# Reading the Face of a Bacterial Deacetylase, One Substitution at a Time

The binder covers a largely nonpolar face of a PIG-L family deacetylase from Bacteria, made of an exposed strand, the chain's first few residues and a cluster of aromatic side chains. Every structure and every outcome here is computed; none has been measured in a laboratory.

Target sequence: MLDYPSKAVKDGSDKRPVEDIVKILRATTPEVVYTHNLTDKHDTHIGVTLKVIEAIRSLPATERPQALYGCEVWRDLDWMVDTDKVAFDCSAHENLQAALLGVFDSQIAGGKRYDLATLGRRRAHATYHASHATDLTTGISFAMDLTPLIDDEERDVADFAQELIRRFASDVAVRIGKLR

Starting binder sequence: GKKVKHIIIYFTNKDDPAANTSVSADSSLVPQLLPSLFFASDDDDDDDDLRLSVVKVYEDDDS

In silico complex, binder last:
Amino acid sequence: MLDYPSKAVKDGSDKRPVEDIVKILRATTPEVVYTHNLTDKHDTHIGVTLKVIEAIRSLPATERPQALYGCEVWRDLDWMVDTDKVAFDCSAHENLQAALLGVFDSQIAGGKRYDLATLGRRRAHATYHASHATDLTTGISFAMDLTPLIDDEERDVADFAQELIRRFASDVAVRIGKLR
Amino acid sequence: GKKVKHIIIYFTNKDDPAANTSVSADSSLVPQLLPSLFFASDDDDDDDDLRLSVVKVYEDDDS
Repeated sequence: MLDYPSKAVKDGSDKRPVEDIVKILRATTPEVVYTHNLTDKHDTHIGVTLKVIEAIRSLPATERPQALYGCEVWRDLDWMVDTDKVAFDCSAHENLQAALLGVFDSQIAGGKRYDLATLGRRRAHATYHASHATDLTTGISFAMDLTPLIDDEERDVADFAQELIRRFASDVAVRIGKLR
Repeated sequence: GKKVKHIIIYFTNKDDPAANTSVSADSSLVPQLLPSLFFASDDDDDDDDLRLSVVKVYEDDDS
């Protein structure tokens, strides 16, 4: 099983997590893989994402999943230009969602109500994602589409992440320029 | 049949009941699972209680 501590996933030269991820991918041949995203605040999360990308890239193209998505808890990609983020409709099964969050007691009992924060964010996204339109859902979760990084192993990972950031920065700069 | 459609690879508390599990579910339920699995702690860069984990999501392939 995958049972690596943070030091192993943060170490670029430690290939053991990559090798174990490859074994899982070959044994299960999944259509979609979800992991952390490249703009996370936590180094260990980014380290996991890098190991996953490396593992998928080591497979022949015909054995790779069709898609890779990077998820986050902190900012949940709110900074990202709307057309760059993937939006998942999570309106169904509200009681199941609450129950699934409840099993992570370590993230609740310490006084930070991450369970309530997560549910509230899904609800907020459903209203704020598109201005001037009626709500189509009651909950939305975002992801970074990392698929281009497994379709083209020559694509630089850091440059990919920087391009997403640059698109947001450019949007801001263009708007200010127009209004000055 | 039984077919793995989705895999979630993430870093979480080793005592987390969901860690390294398999779930039989309709793929439409995966968005409901994602935020539940990506909890983070502000102070856990060096926390020995956190581990790389995997959840496998199976979908019934009888259709």

On the target, the exposed strand runs from Val32 to His36. The binder's first strand pairs with it through backbone hydrogen bonds, and its third strand pairs with the target's Tyr4. The binder's helix lies over target residues Cys71, Phe88, Leu101 and Phe104. Each step below is compared with the current lead, which at first is the starting design.

## The first strand and the loop before it

Step 1. What happens when Ile7→Tyr, Phe11→Met and Leu34→Phe are made together?

Prediction: the trio is expected to reduce affinity, so the starting design stays the lead. Tyr7 gains target contacts at Ile24 and Leu25, and Met11 keeps most of Phe11's. Phe34, in the helix, touches only Cys71, where Leu34 also reached Tyr34 and Phe88. That loss may matter, but the three changes cannot be separated here.

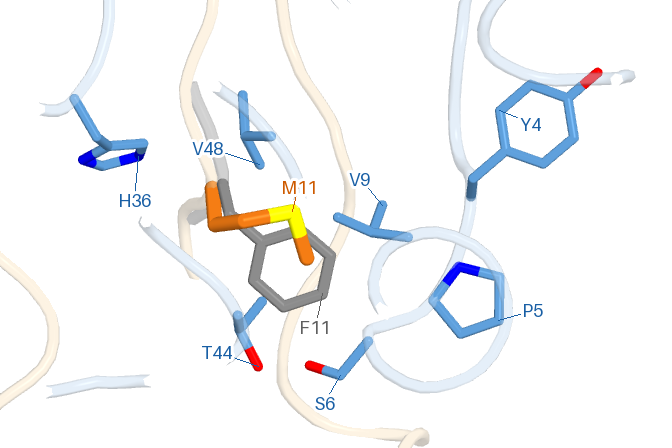
Close-up of Phe11→Met, with the old side chain gray, the new one orange and target residues Pro5, Val9, Thr44 and Val48 among those in blue. The close-ups each come from a single predicted structure, whose polar contacts are dashed; the text goes by what most predictions agree on, which may be fewer bonds.

Step 2. Ile9 sits mid-strand against the target's Val52. Does Ile9→Val, a slightly smaller side chain, change anything?

Prediction: the modelled interaction stays about as strong, and the lead is unchanged. Val9 keeps the contact with Val52 and the backbone hydrogen bonds to Tyr34 and Thr35. Both side chains are nonpolar, which probably explains the tolerance.

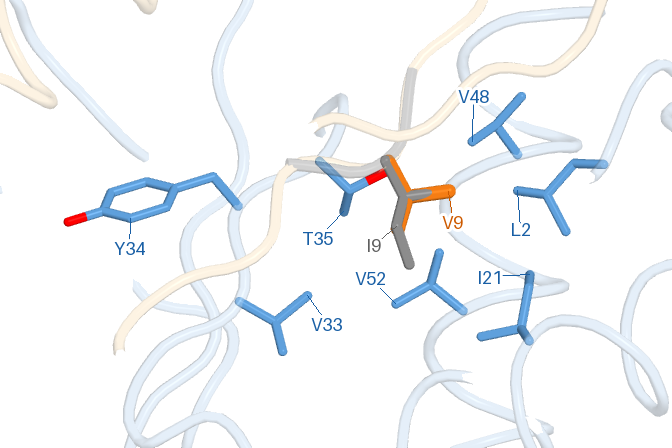
Close-up of Ile9→Val, with target residues Ile21, Val33 and Val52 among those drawn.

Step 3. Three substitutions arrive at once: Val4→Pro in the leading loop, Thr21→Ala in a later loop and Ser36→Ala in the helix. What do they do together?

Prediction: the set is predicted to stabilize the complex, and all three are carried forward. Pro4 still touches the target's Thr28, position 21 has no steady contact before or after, and Ala36 keeps Phe104 but loses Leu101. The binder's Lys5 also loses its salt bridge with Glu31. These contacts don't explain the gain, and no single substitution can claim it.

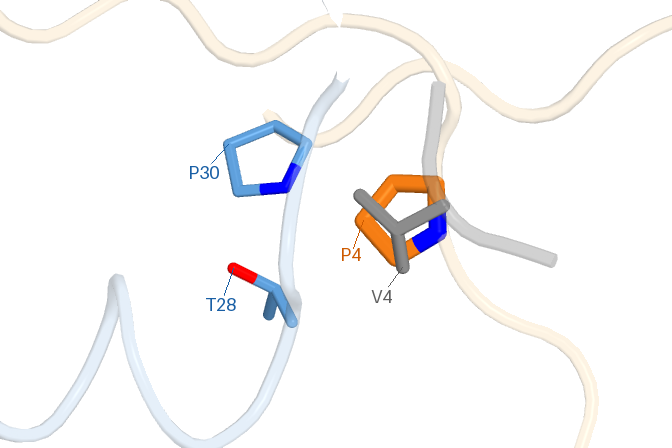
Close-up of Val4→Pro, with target residues Thr28 and Pro30.

## The helix and the loop that follows

Step 4. Asp42, just past the helix, only grazes the target's His42. What if its charge is removed with Asp42→Ala?

Prediction: no real change in binding is predicted, and the lead stands. Ala42 now rests against the target's Trp74 and Tyr114, and its backbone hydrogen-bonds to Trp74. Elsewhere, Asp16 loses a hydrogen bond to Ser106, which may offset the gain.

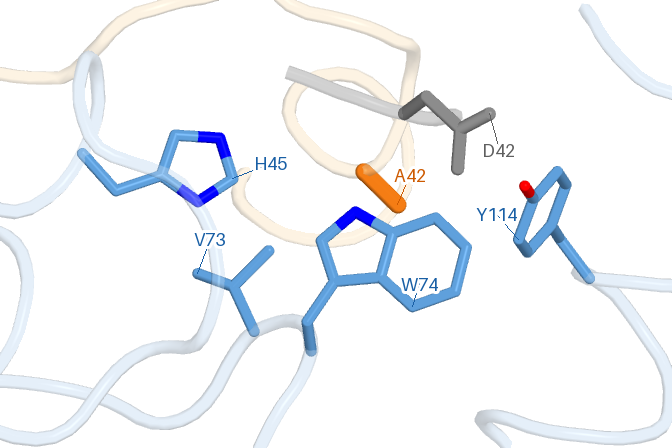
Close-up of Asp42→Ala, with target residues His45, Val73, Trp74 and Tyr114.

Step 5. Leu37, in the helix, makes only slight contact with the target. Does the larger, aromatic Leu37→Tyr help?

Prediction: affinity is expected to hold level, so Leu37 remains in the lead. Tyr37 reaches the target's Leu100 and Phe104, which Leu37 does not. Why these added contacts bring no benefit is not clear from the model.

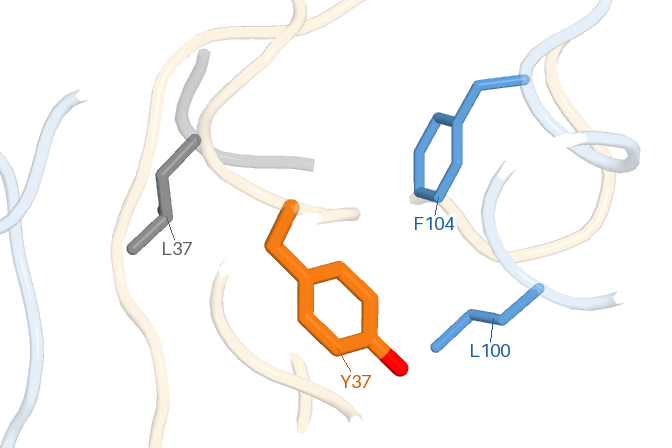
Close-up of Leu37→Tyr, with target residues Leu100 and Phe104.

## The strands and their edges

Step 6. Pro4 now sits beside the target's Thr28. What follows from Pro4→His?

Prediction: this substitution is predicted to diminish binding sharply, and Pro4 stays. His4 still touches Thr28; the only listed loss is the neighbouring Lys3's contact with that same residue. So small a change does not account for so large a drop.

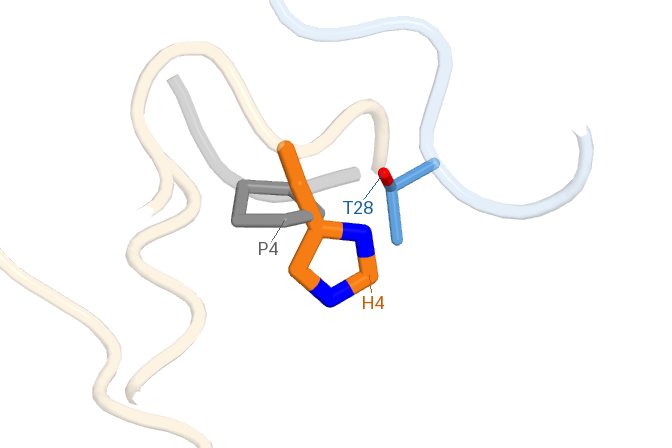
Close-up of Pro4→His, with target residue Thr28.

Step 7. Leu52, in the third strand, packs against the target's Tyr4 and Val48. Can Leu52→Tyr do better with more surface?

Prediction: the complex is predicted to be strongly destabilized, and the lead keeps Leu52. Tyr52 touches more of the target, including Leu2, Val9, Pro17 and Ile21, but its backbone pairing moves from Tyr4 to Leu2, and Phe11 and Arg51 both lose Pro5. The bulkier ring probably disturbs the strand's fit.

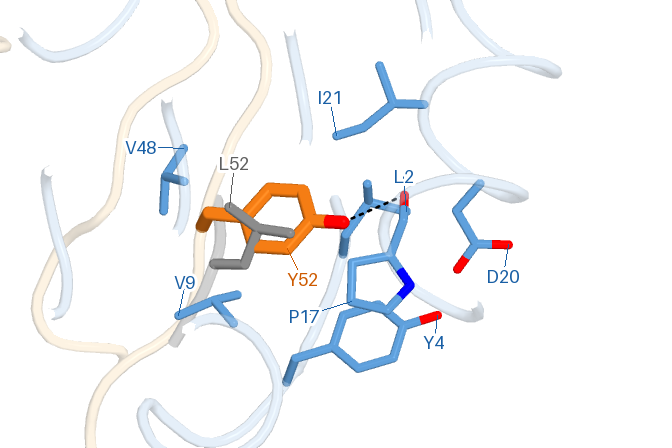
Close-up of Leu52→Tyr, with target residues Leu2, Tyr4, Val9 and Ile21 among those drawn.

Step 8. Ile7 lies against the target's Pro30 and Val33. How does a negative charge fare there, in Ile7→Glu?

Prediction: the modelled interaction gets weaker, and Ile7 is retained. Glu7 gains a hydrogen bond to Thr28 and keeps both Pro30 and the backbone pairing, but loses Val33. A charged side chain is likely a poor match for this mainly nonpolar spot.

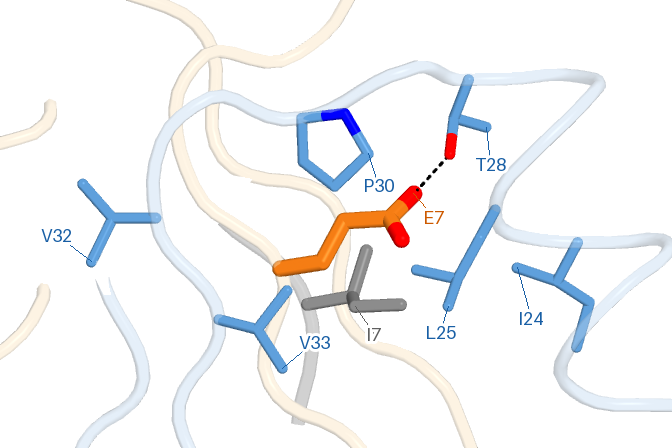
Close-up of Ile7→Glu, with target residues Thr28, Pro30 and Val33 among those drawn.

Step 9. Ile9 returns, now packed between the target's Ile21 and Val52. What does the polar Ile9→Asn do?

Prediction: a steep loss of affinity is expected, and the lead is unchanged. The model cannot place Asn9 with confidence, so its contacts can't be read. The likely cause is polarity, since valine, also nonpolar, left binding about level in an earlier step.

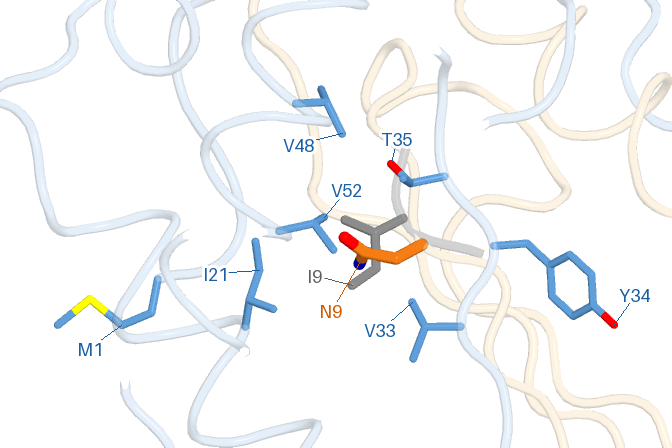
Close-up of Ile9→Asn, with target residues Ile21, Val33 and Val52 among those drawn.

## The helix face and the end of the first strand

Step 10. Phe38, in the helix, touches the target's Val73, Gln107 and Tyr114. Does Phe38→Tyr, which adds one hydroxyl, matter?

Prediction: the substitution is predicted to destabilize the complex, and Phe38 stays. Tyr38 keeps Val73 and gains Cys71 but loses Gln107 and Tyr114. The added polar group may fit this position less well.

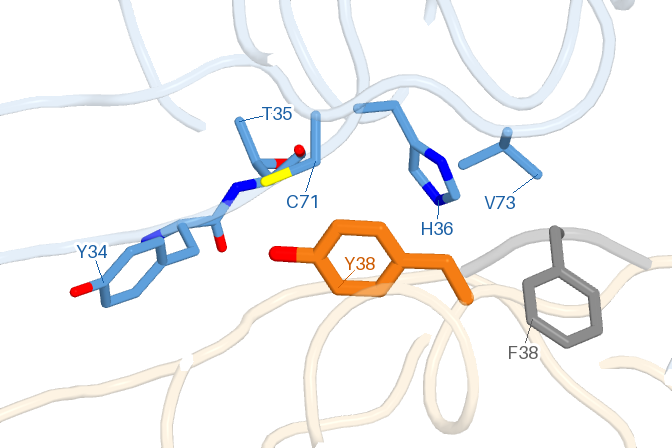
Close-up of Phe38→Tyr, with target residues Tyr34, His36, Cys71 and Val73 among those drawn.

Step 11. Phe11→Met was seen earlier only in company. What does it do alone?

Prediction: it is predicted to boost binding, and Met11 joins the lead. Phe11 touched the target's Pro5, Ser6, Val9, Thr44 and Val48; Met11 keeps all but Pro5, along with the backbone hydrogen bond to His36. A slimmer, still nonpolar side chain may suit this site better than the ring.

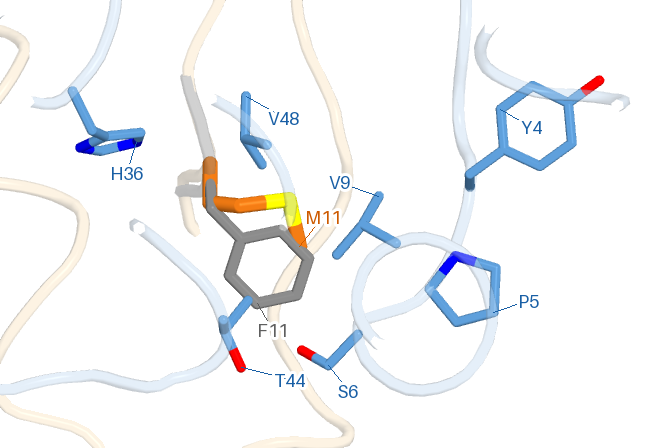
Close-up of Phe11→Met, with target residues Pro5, Ser6, Val9 and Val48 among those drawn.

Step 12. Would a shorter side chain still, Met11→Val, be better again?

Prediction: affinity is expected to fall, so Met11 is kept. Val11 holds Thr44 and Val48 and picks up His36 and His45, but it no longer reaches Ser6 and Val9. Its smaller size probably costs it that side of the site.

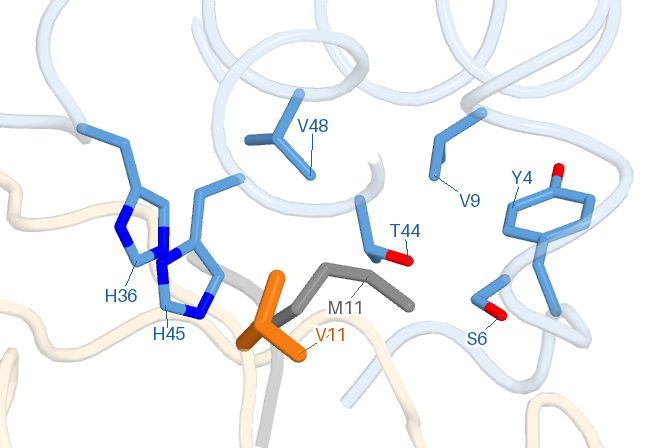
Close-up of Met11→Val, with target residues Ser6, Val9, Thr44 and Val48 among those drawn.

## The helix and the loop before it

Step 13. Leu37 has no steady contact in the current lead. What does Leu37→Phe bring?

Prediction: the modelled interaction weakens, and Leu37 remains. Phe37 does gain the target's Phe104. Meanwhile Met11, away in the strand, loses Ser6 and Val9, which may contribute, though why the two changes are linked is unclear.

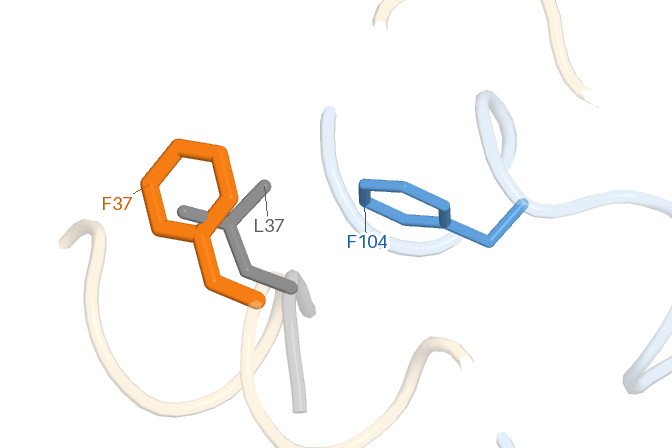
Close-up of Leu37→Phe, with target residue Phe104.

Step 14. Leu33 only brushes the target's Leu100. Does trimming it, Leu33→Val, cost anything?

Prediction: binding is predicted to be essentially unchanged, and the lead keeps Leu33. Val33 settles more firmly on Leu100, another nonpolar side chain, while Pro31 loses its contact with Cys90.

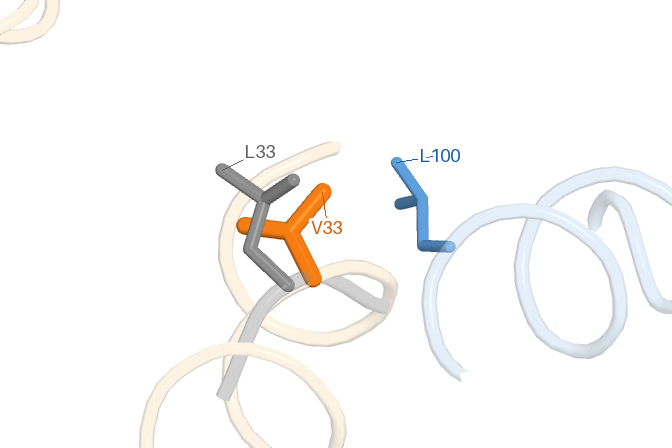
Close-up of Leu33→Val, with target residue Leu100.

Step 15. Pro35 lies lightly near several target residues, among them Arg122 and Ser141. What does the acidic Pro35→Glu do?

Prediction: it is expected to enhance affinity, and Glu35 is carried forward. It forms a salt bridge with Arg122 and a hydrogen bond to Ser141, and it touches Cys90. Pairing opposite charges is the likely reason.

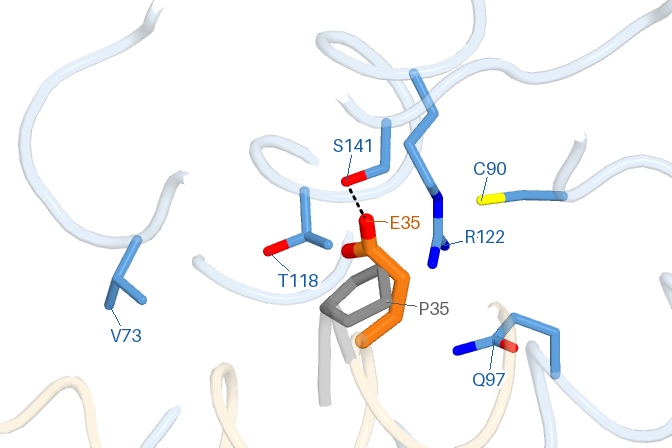
Close-up of Pro35→Glu, with target residues Cys90, Arg122 and Ser141 among those drawn.

Step 16. Ala18, in the loop before the helix, has no steady contact. Does Ala18→Phe put that space to use?

Prediction: the complex is predicted to be about as stable as before, so Ala18 stays. Phe18 packs against the target's Leu100 and Phe104, yet Asp44 loses its salt bridge with the target's Lys112. One may cancel the other.

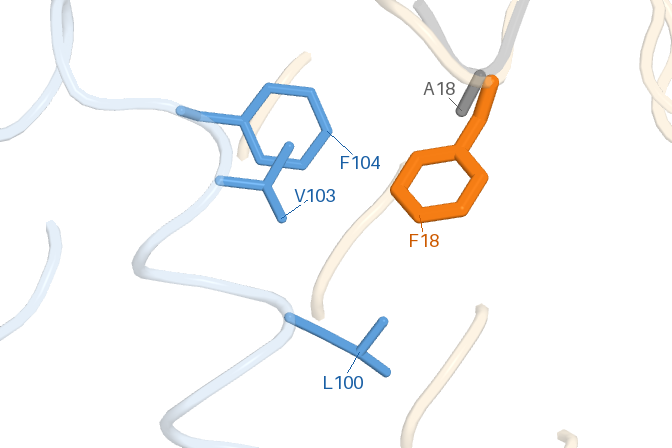
Close-up of Ala18→Phe, with target residues Leu100, Val103 and Phe104.

## The final design

The best design overall is the lead from step 15. It carries Val4→Pro, Phe11→Met, Thr21→Ala, Pro35→Glu and Ser36→Ala, and it is predicted to bind far more strongly than the starting design.

Final binder sequence: GKKPKHIIIYMTNKDDPAANASVSADSSLVPQLLEALFFASDDDDDDDDLRLSVVKVYEDDDS

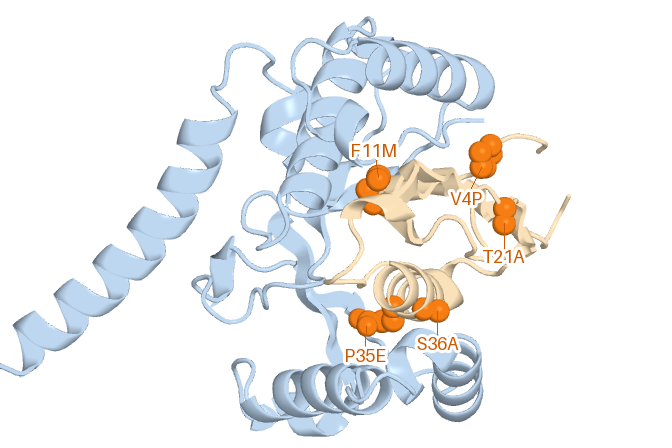
The whole final complex, target pale blue and binder pale orange, with the side chains that differ from the start as orange spheres.

## What this target wants from a binder

The predictions favor a nonpolar first strand. Position 9 accepts isoleucine or valine beside the target's Ile21 and Val52, but not asparagine. Position 7 favors isoleucine over glutamate; tyrosine there was tried only within a losing trio. At position 11, methionine is preferred to both phenylalanine and valine, near Val9 and Val48.

In the third strand, leucine suits position 52 and tyrosine does not. On the helix, phenylalanine is favored over tyrosine at position 38, while glutamate at position 35 answers the target's Arg122. Proline at position 4 is much preferred to histidine, though its advantage over the original valine is unproven because it arrived with two other changes.

Positions 18, 33 and 42 tolerated the one substitution tried at each. What the predictions advise against is polar or charged groups where the first strand meets nonpolar residues, and bulk added only to gain contacts: Tyr52 and Phe37 both touched more of the target and were predicted to bind less well.